Engineer: Which surface of the target does the binder cover?

Analyst: A helix, the loop after it and a neighbouring patch bearing two tryptophans, on a response regulator from Spirulina subsalsa. Structures and binding outcomes alike are computed predictions, not measurements.

Engineer: The target is MSQVLIIDQSPSFRQKLASLLQSCNCSVVEAEDGLEAQVKFAEHLPDLVITDTIVPSLNGYQFCTWLRNHPHWNQVPVVFCSNRNTEFDRMWGLKKGANAYVVKSAMSQELPPILAILLRSGMQVKQVA

Our first template, an antibody Fv, is VH: EVQLQQSGAELVRPGASVKLSCKASGYTLTSHAIHWVKQTPVHGLEWIGAINPSSGRIVYNQKFKGKATLTADISSTTAYMELRSLTSEDSAVYFCISHSPSGSKDYWGQGTTLTVSS VL: DIVMTQSPSSLAVSAGEKVTLSCKSSQSHLPDNFGNLAVAWYQQKPGLSPTLLIYWNSKRASGVPDRFTGSGSGTDFTLTITSVQAEDLAVYYCKQYGPPHTFGGGTKLEIK

This is the structural model for those sequences.
Amino acid sequence: MSQVLIIDQSPSFRQKLASLLQSCNCSVVEAEDGLEAQVKFAEHLPDLVITDTIVPSLNGYQFCTWLRNHPHWNQVPVVFCSNRNTEFDRMWGLKKGANAYVVKSAMSQELPPILAILLRSGMQVKQVA
Amino acid sequence: EVQLQQSGAELVRPGASVKLSCKASGYTLTSHAIHWVKQTPVHGLEWIGAINPSSGRIVYNQKFKGKATLTADISSTTAYMELRSLTSEDSAVYFCISHSPSGSKDYWGQGTTLTVSS
Amino acid sequence: DIVMTQSPSSLAVSAGEKVTLSCKSSQSHLPDNFGNLAVAWYQQKPGLSPTLLIYWNSKRASGVPDRFTGSGSGTDFTLTITSVQAEDLAVYYCKQYGPPHTFGGGTKLEIK
């Protein structure tokens, strides 16, 4: 069973996302801001991160950069899950090193296949669902 | 309930290696990271590193890189720490730790006493 | 590495008294200069493994009595015990969350 760190300031959204991930046989660690996310990442060493682009303290882009600059964690899969849906937002997320970008309104359809690909050992896919 | 069961006390000679174990028990302990901590009377508690048994993902305290090697066996739900080139400075109690997902609870093993004596 | 300095190194108090233990960090940010430092507090009774008291500066761990209160930010963190009881005889450690996680040297609390 894979463990996923989810980062989003909305309690109701985290609950919805956690339920979806549990249906995909994932255990979930939650953070409501980027500082909590850094601490929980170091404590739990999750297999994948799903983050909103805008969260308090350390936004999702900065968190992704922090992972990519880390000597041991630079290969951890990162998926952005955001309400922002412009082509620029998607391209910027992927440029920061994220493996996928998913719009929250489409997550039920798009996340499961992305998780199946990214949680396979040694594989990275840089694309939006 | 989650429990971490550590291997028994060790008495070893300088220059040898030792492999300590930490078995997780309790139903459905998933791929939670296992942390290792060293305790001495003089220096207190020191963090050694952690391993995620599922992915094999590891992080070390730089002070212990080269001294400690962390491994895990998912099928037996057991984490291991090998300490090599032992000196009297390695004599300590060693704990393994697992954290609950919320962070509100820790599970600590009972500790393993290592004595390095010539 | 972030140095965590605890004070006092030891103290003895009468049951029912209020105690404040100090933990000071060498910097206000986590390693790699991201985010603010956060601490946990642990209690270790004689002959036992440490147990978590406080996480995230101020949140009480499961089952921890209300008399234990964590507070602080920046570089200054405190653990307060508002009415010390006989069973509180222990060494108390603070820990900062960033890797490498670092512990303070501990404060030994004795009950007169």
């Amino acid at each position: 069973m894979s463990q996923v760190l989810i980062i989003d300031q909305s309690p109701s959204f985290r609950q919805k996302l956690a339920s979806l991930l549990q249906s995909c046989n994932c255990s979930v660690v939650e953070a409501e801001d980027g500082l909590e996310a850094q601490v929980k990442f170091a404590e739990h060493l999750p297999d994948l991160v799903i983050t909103d682009t805008i969260v308090p303290s350390l936004n999702g882009y900065q968190f992704c950069t922090w992972l990519r600059n880390h000597p041991h964690w630079n290969q951890v899969p990162v998926v952005f899950c955001s309400n922002r849906n412009t082509e620029f937002d998607r391209m910027w997320g992927l440029k920061k090193g994220a493996n996928a970008y998913v719009v929250k309104s489409a997550m039920s359809q798009e996340l499961p296949p992305i998780l199946a690909i990214l949680l396979r050992s040694g594989m990275q896919v840089k694309q939006v669902a | 309930e989650v429990q971490l069961q550590q291997s028994g006390a060790e008495l070893v000679r300088p220059g040898a290696s030792v492999k300590l174990s930490c078995k997780a028990s309790g139903y459905t302990l998933t791929s939670h990271a296992i942390h290792w901590v060293k305790q001495t009377p003089v220096h207190g508690l020191e963090w050694i590193g952690a391993i995620n048994p599922s992915s094999g993902r590891i992080v070390y305290n730089q002070k212990f890189k080269g001294k400690a090697t962390l491994t895990a066996d998912i099928s037996s739900t057991t984490a291991y720490m090998e300490l090599r080139s032992l000196t009297s400075e390695d004599s300590a109690v060693y704990f393994c730790i697992s954290h609950s997902p919320s962070g509100s609870k820790d599970y600590w093993g009972q500790g393993t006493t290592l004595t390095v004596s010539s | 590495d972030i140095v965590m300095t605890q004070s006092p190194s030891s103290l003895a108090v009468s049951a029912g008294e209020k105690v404040t233990l100090s933990c000071k960090s060498s910097q206000s940010h986590l390693p790699d200069n991201f985010g603010n430092l956060a601490v946990a507090w642990y209690q270790q009774k004689p002959g036992l493994s440490p147990t978590l008291l406080i996480y995230w500066n101020s949140k009480r761990a499961s089952g921890v009595p209300d008399r234990f209160t964590g507070s602080g930010s920046g570089t200054d963190f405190t653990l307060t015990i508002t009415s010390v009881q006989a069973e509180d005889l222990a060494v108390y450690y603070c820990k900062q969350y960033g890797p490498p996680h670092t512990f303070g040297g501990g404060t030994k609390l004795e009950i007169k």

Numbering is sequential along each chain. HC and LC mark the antibody's heavy and light chains; unmarked residues are the target's. What about HC S31G, HC I58R and HC S100G?

Analyst: HC S31 in CDR-H1 grazes M1 and Q3, HC S100 in CDR-H3 grazes H44, and HC I58 has no steady contact. The mutant is level by the score, so the template stays. HC G31 hydrogen-bonds to Q3 through its backbone; the other contacts are unchanged.

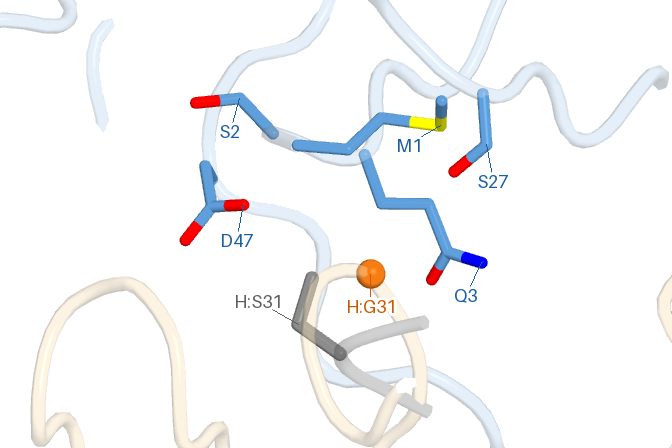
HC S31G near M1 and Q3, with the old side chain gray, the new orange and the target blue. Only one of the repeated predictions is pictured each time, with dashes for its possible hydrogen bonds; the discussion ignores those that don't recur across predictions.

Engineer: HC S54Y, HC R57E and LC F34A?

Analyst: In CDR-H2, HC S54 brushes M1 and D47, while HC R57 packs on W73 and V76. LC F34 in CDR-L1 rests against L58 and W66. This mutant is far inferior by the score, with no reliable pose. Altering two packing residues at once may cost too much.

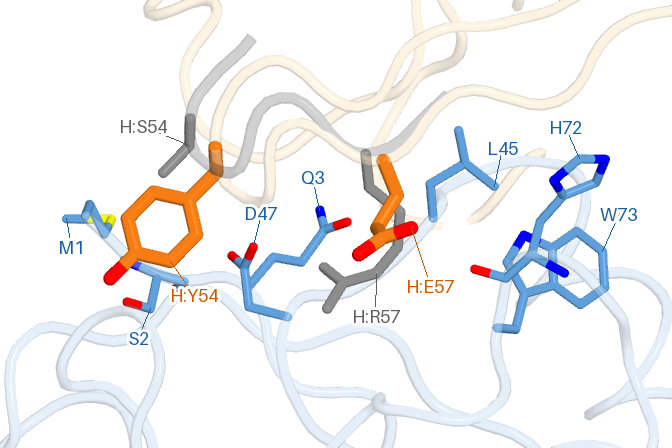
HC R57E and HC S54Y near D47 and W73, overlaid on the template's pose.

Engineer: HC R57Y, HC S100H and HC P101H?

Analyst: HC R57 lies on W73 and V76, HC S100 skims H44, and HC P101 skims V28, V29, K40 and H44. By the score, the result is far inferior. No dependable pose emerges, so contacts cannot explain it.

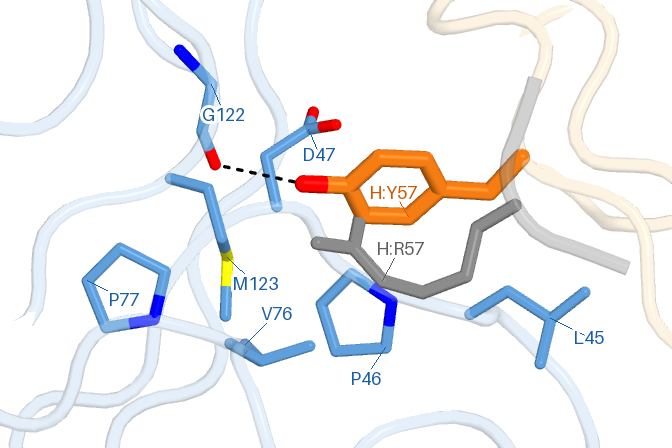
HC R57Y near L45, D47 and V76.

Engineer: HC S100Q, HC P101H and LC P99K?

Analyst: Both HC residues touch lightly around H44, while LC P99 in CDR-L3 packs against A42 and W73. The mutant is far inferior by the score, its placement uncertain. Lysine may suit that nonpolar patch poorly, though HC P101H appears in both of these last two mutants.

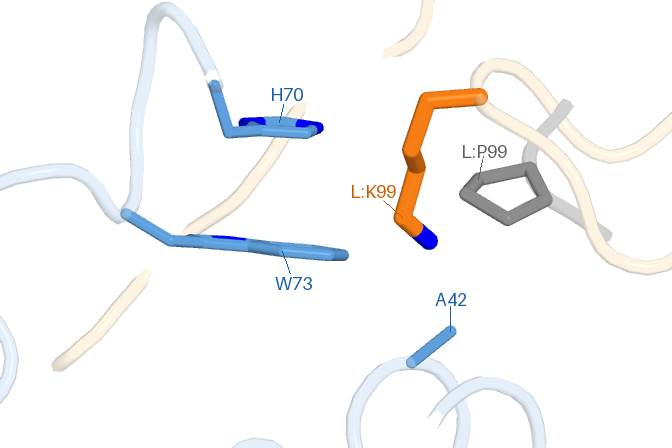
LC P99K near A42 and W73.

Engineer: HC S54G, LC P31Y and LC D32S?

Analyst: HC S54 grazes M1 and D47; in CDR-L1, LC P31 has no stable contact and LC D32 brushes H70. Superior by the score, this becomes the template. The pose shifts: HC G54 bonds backbone to backbone with M1, and LC S32 grazes W66 and N69. LC Y31 packs on N69, H70 and P71, with a backbone hydrogen bond to N69. The broader footprint plausibly helps.

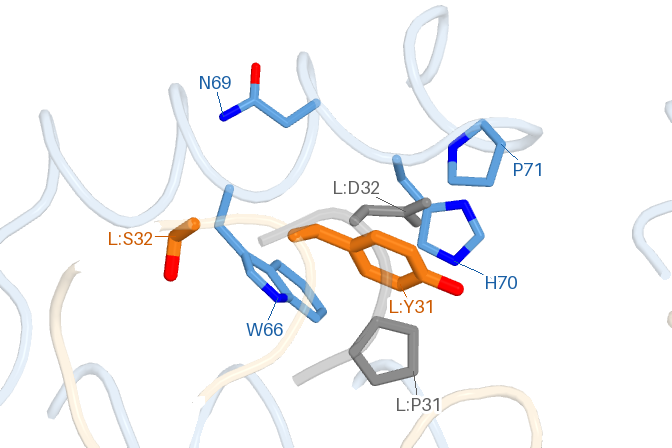
LC P31Y and LC D32S near N69, H70 and P71, with the old binder overlaid on the new pose.

Engineer: HC S31L and LC Y97Q?

Analyst: HC S31 now bonds to Q3 through its backbone, and LC Y97 leans on V39 and E43. The pair is superior by the score and carries forward. HC L31 keeps the bond, while LC Q97 retains only V39. HC D106 no longer sits close to E43, which may relieve repulsion between the acids.

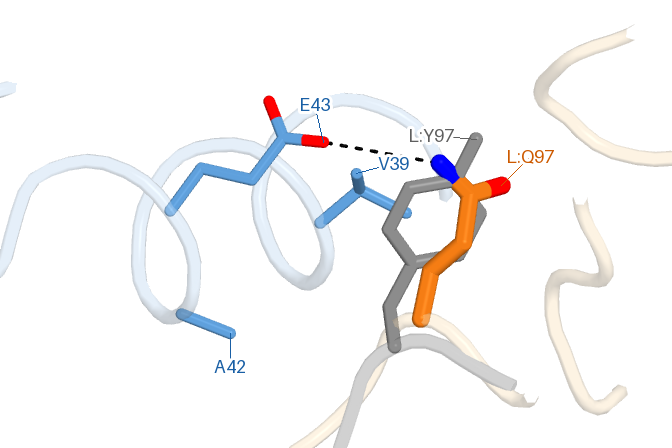
LC Y97Q near V39 and E43.

Engineer: HC L31Y, HC G54N and HC G103L?

Analyst: HC L31 has that Q3 bond, HC G54 brushes M1, and HC G103 brushes K40. The score rates this inferior. HC Y31 adds packing on M1, HC N54 bonds to D47, and HC L103 covers K40, E43 and H44. But the pose moves and hydrogen bonds to H44, K40 and W66 vanish, perhaps outweighing those gains.

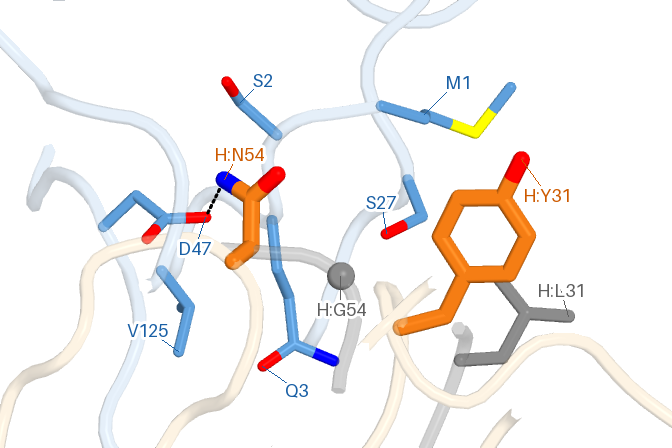
HC G54N and HC L31Y near M1, Q3 and D47.

Engineer: HC G103L with LC F34G?

Analyst: HC G103 skims K40, and LC F34 now packs on L58, Q62 and T65. This one is far inferior by the score. The leucine again covers K40, E43 and H44, but LC G34 merely grazes Q38, and CDR-L1 loses bonds to W66 and N69. Glycine may loosen that loop, though the leucine could share the blame.

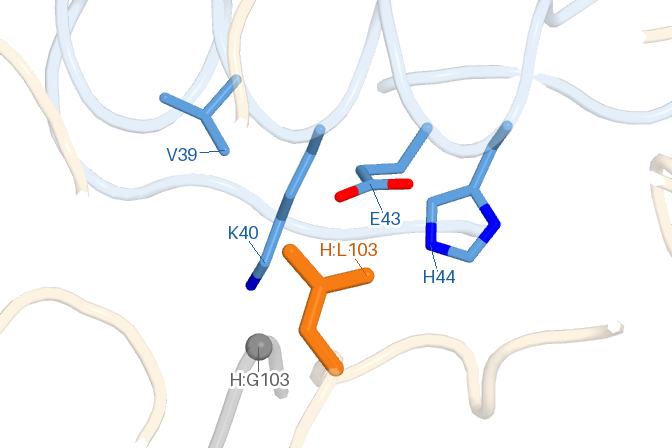
HC G103L near K40, E43 and H44.

Engineer: HC H99Y, HC P101L and LC Y31N?

Analyst: HC H99 packs on E43, HC P101 has a backbone bond to K40, and LC Y31 engages N69 through P71. The mutant proves superior by the score and takes over as template. HC Y99 keeps E43, HC L101 touches only lightly, and LC N31 hydrogen-bonds to Q38 while packing on L58. HC S100 gains a backbone bond to H44. Better polar pairing along the helix may explain the gain, but no change is isolated.

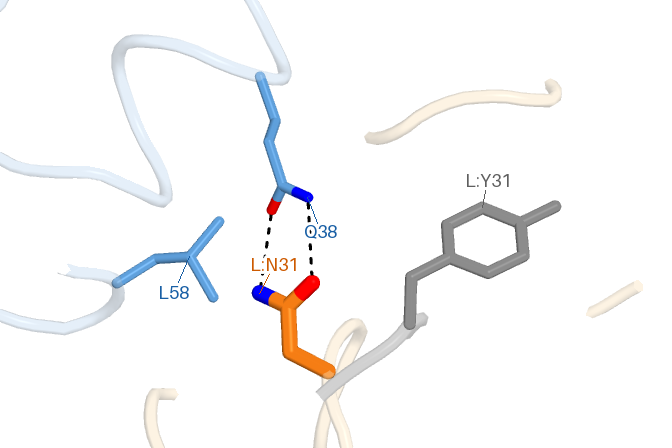
LC Y31N near Q38 and L58, with the old binder overlaid on the new pose.

Engineer: HC R57E, HC I58V and LC F34L?

Analyst: HC R57 now packs on L45 and V76 and bonds to the backbone of P46 and D47. HC I58 grazes H72; LC F34 covers S57, L58 and Q62. The outcome is far inferior by the score. HC E57 hardly makes contact, HC V58 has none that lasts, and LC L34 keeps only L58. Glutamate cannot donate hydrogen bonds to backbone carbonyls, and D47 may repel it.

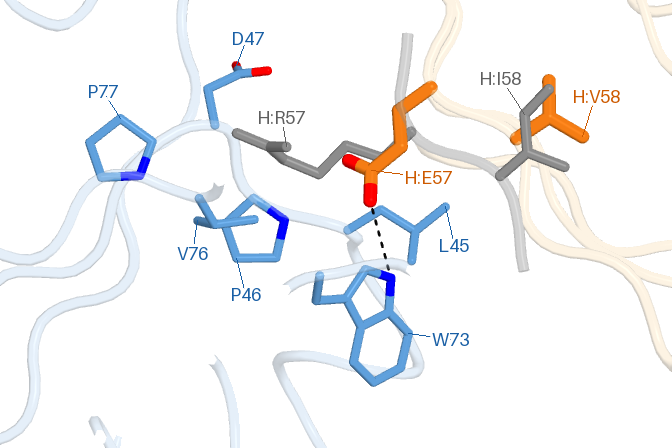
HC R57E and HC I58V near L45, P46 and D47.

Engineer: HC S55F, LC Q97W and LC G98W?

Analyst: HC S55 bonds to the L45 backbone and packs on D47; LC Q97 rests on V39, which LC G98 grazes. By the score, this is far inferior. HC F55 loses the bond, LC W97 keeps V39, and LC W98 reaches W66 and H70. The pose shifts and LC N31 releases Q38, suggesting too much bulk.

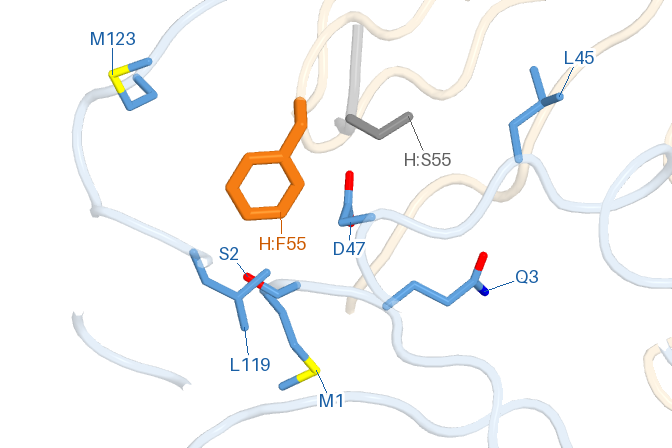
HC S55F near L45 and D47.

Engineer: HC N52Q, HC R57G and LC F34N?

Analyst: HC N52 packs on L45 and bonds to the H44 and L45 backbone. HC R57 holds L45 through D47 plus V76, and LC F34 covers S57, L58 and Q62. The mutant is inferior by the score. HC Q52 loses the L45 bond, while HC G57 and LC N34 only brush the target. A weaker predicted grip on that loop is a likely cause.

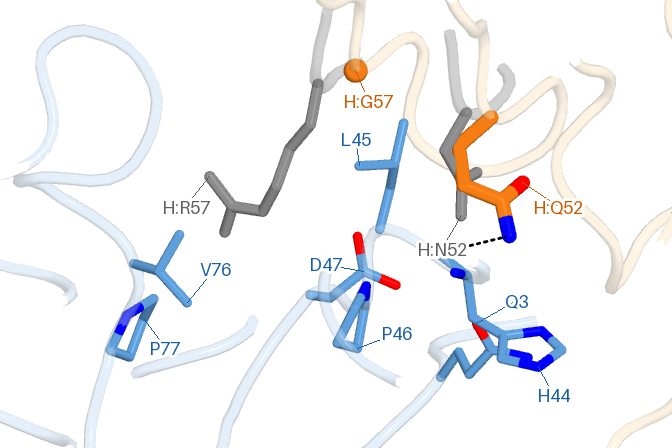
HC N52Q and HC R57G near H44, L45 and D47.

Engineer: HC L29R, HC I51V and LC F34Y?

Analyst: HC L29 skims M1, HC I51 skims L45, and LC F34 sits on S57, L58 and Q62. The score is about even, so the template stands. HC R29 packs on M1, HC V51 still skims L45, and LC Y34 keeps S57 and L58, apparently an adequate substitute.

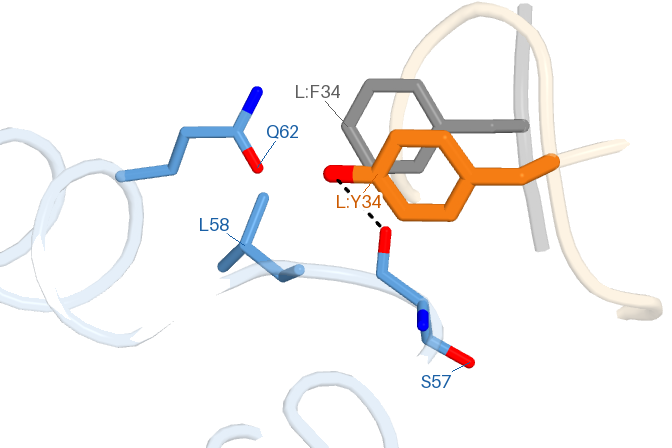
LC F34Y near S57, L58 and Q62.

Engineer: HC L29K and LC F34W?

Analyst: They start from those same contacts, at M1 and around L58. This mutant ties by the score and is not kept. HC K29 packs on M1 and HC T30 bonds to S27, yet LC W34 has no steady contact. Either the gains compensate, or that packing is dispensable.

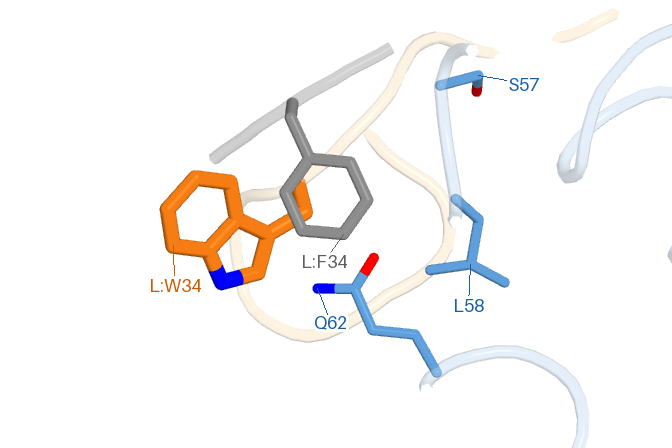
LC F34W near S57, L58 and Q62.

Engineer: Which design is best overall?

Analyst: The current template, far superior to the start by the score, with a confidently predicted interface. It carries HC S31L, HC S54G, HC H99Y, HC P101L, LC P31N, LC D32S and LC Y97Q.

Its sequence is VH: EVQLQQSGAELVRPGASVKLSCKASGYTLTLHAIHWVKQTPVHGLEWIGAINPGSGRIVYNQKFKGKATLTADISSTTAYMELRSLTSEDSAVYFCISYSLSGSKDYWGQGTTLTVSS VL: DIVMTQSPSSLAVSAGEKVTLSCKSSQSHLNSNFGNLAVAWYQQKPGLSPTLLIYWNSKRASGVPDRFTGSGSGTDFTLTITSVQAEDLAVYYCKQQGPPHTFGGGTKLEIK

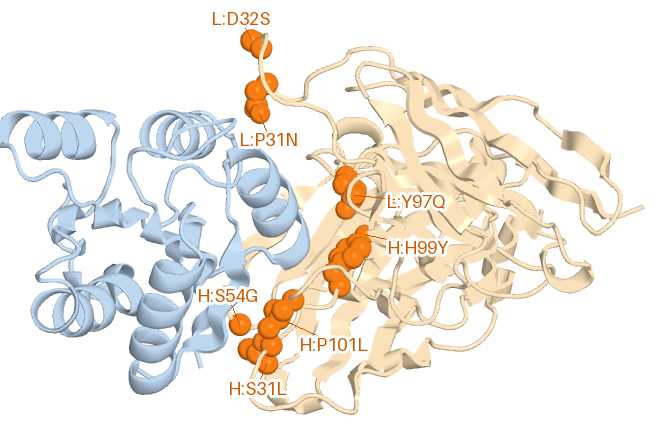
The final complex, target pale blue and binder pale orange, with side chains that differ from the start as orange spheres.

Engineer: What does this target want from a binder?

Analyst: The predictions favor hydrogen-bond donors facing the backbone from E43 to D47: HC H35, HC N52, HC S55 and HC R57. Along the helix, they favor aromatic packing from LC W56 and HC Y99, and amides at LC N31 and LC Q97, meeting Q38 and V39. Compact, nonpolar LC P99 suits A42 and W73, and LC position 34 fares best with an aromatic ring.

They disfavor replacing HC R57, shrinking LC F34, placing histidine at HC 101 or leucine at HC 103, and crowding HC 55 and CDR-L3 with large rings. Each of those changes comes with others, so the individual effects remain inferences.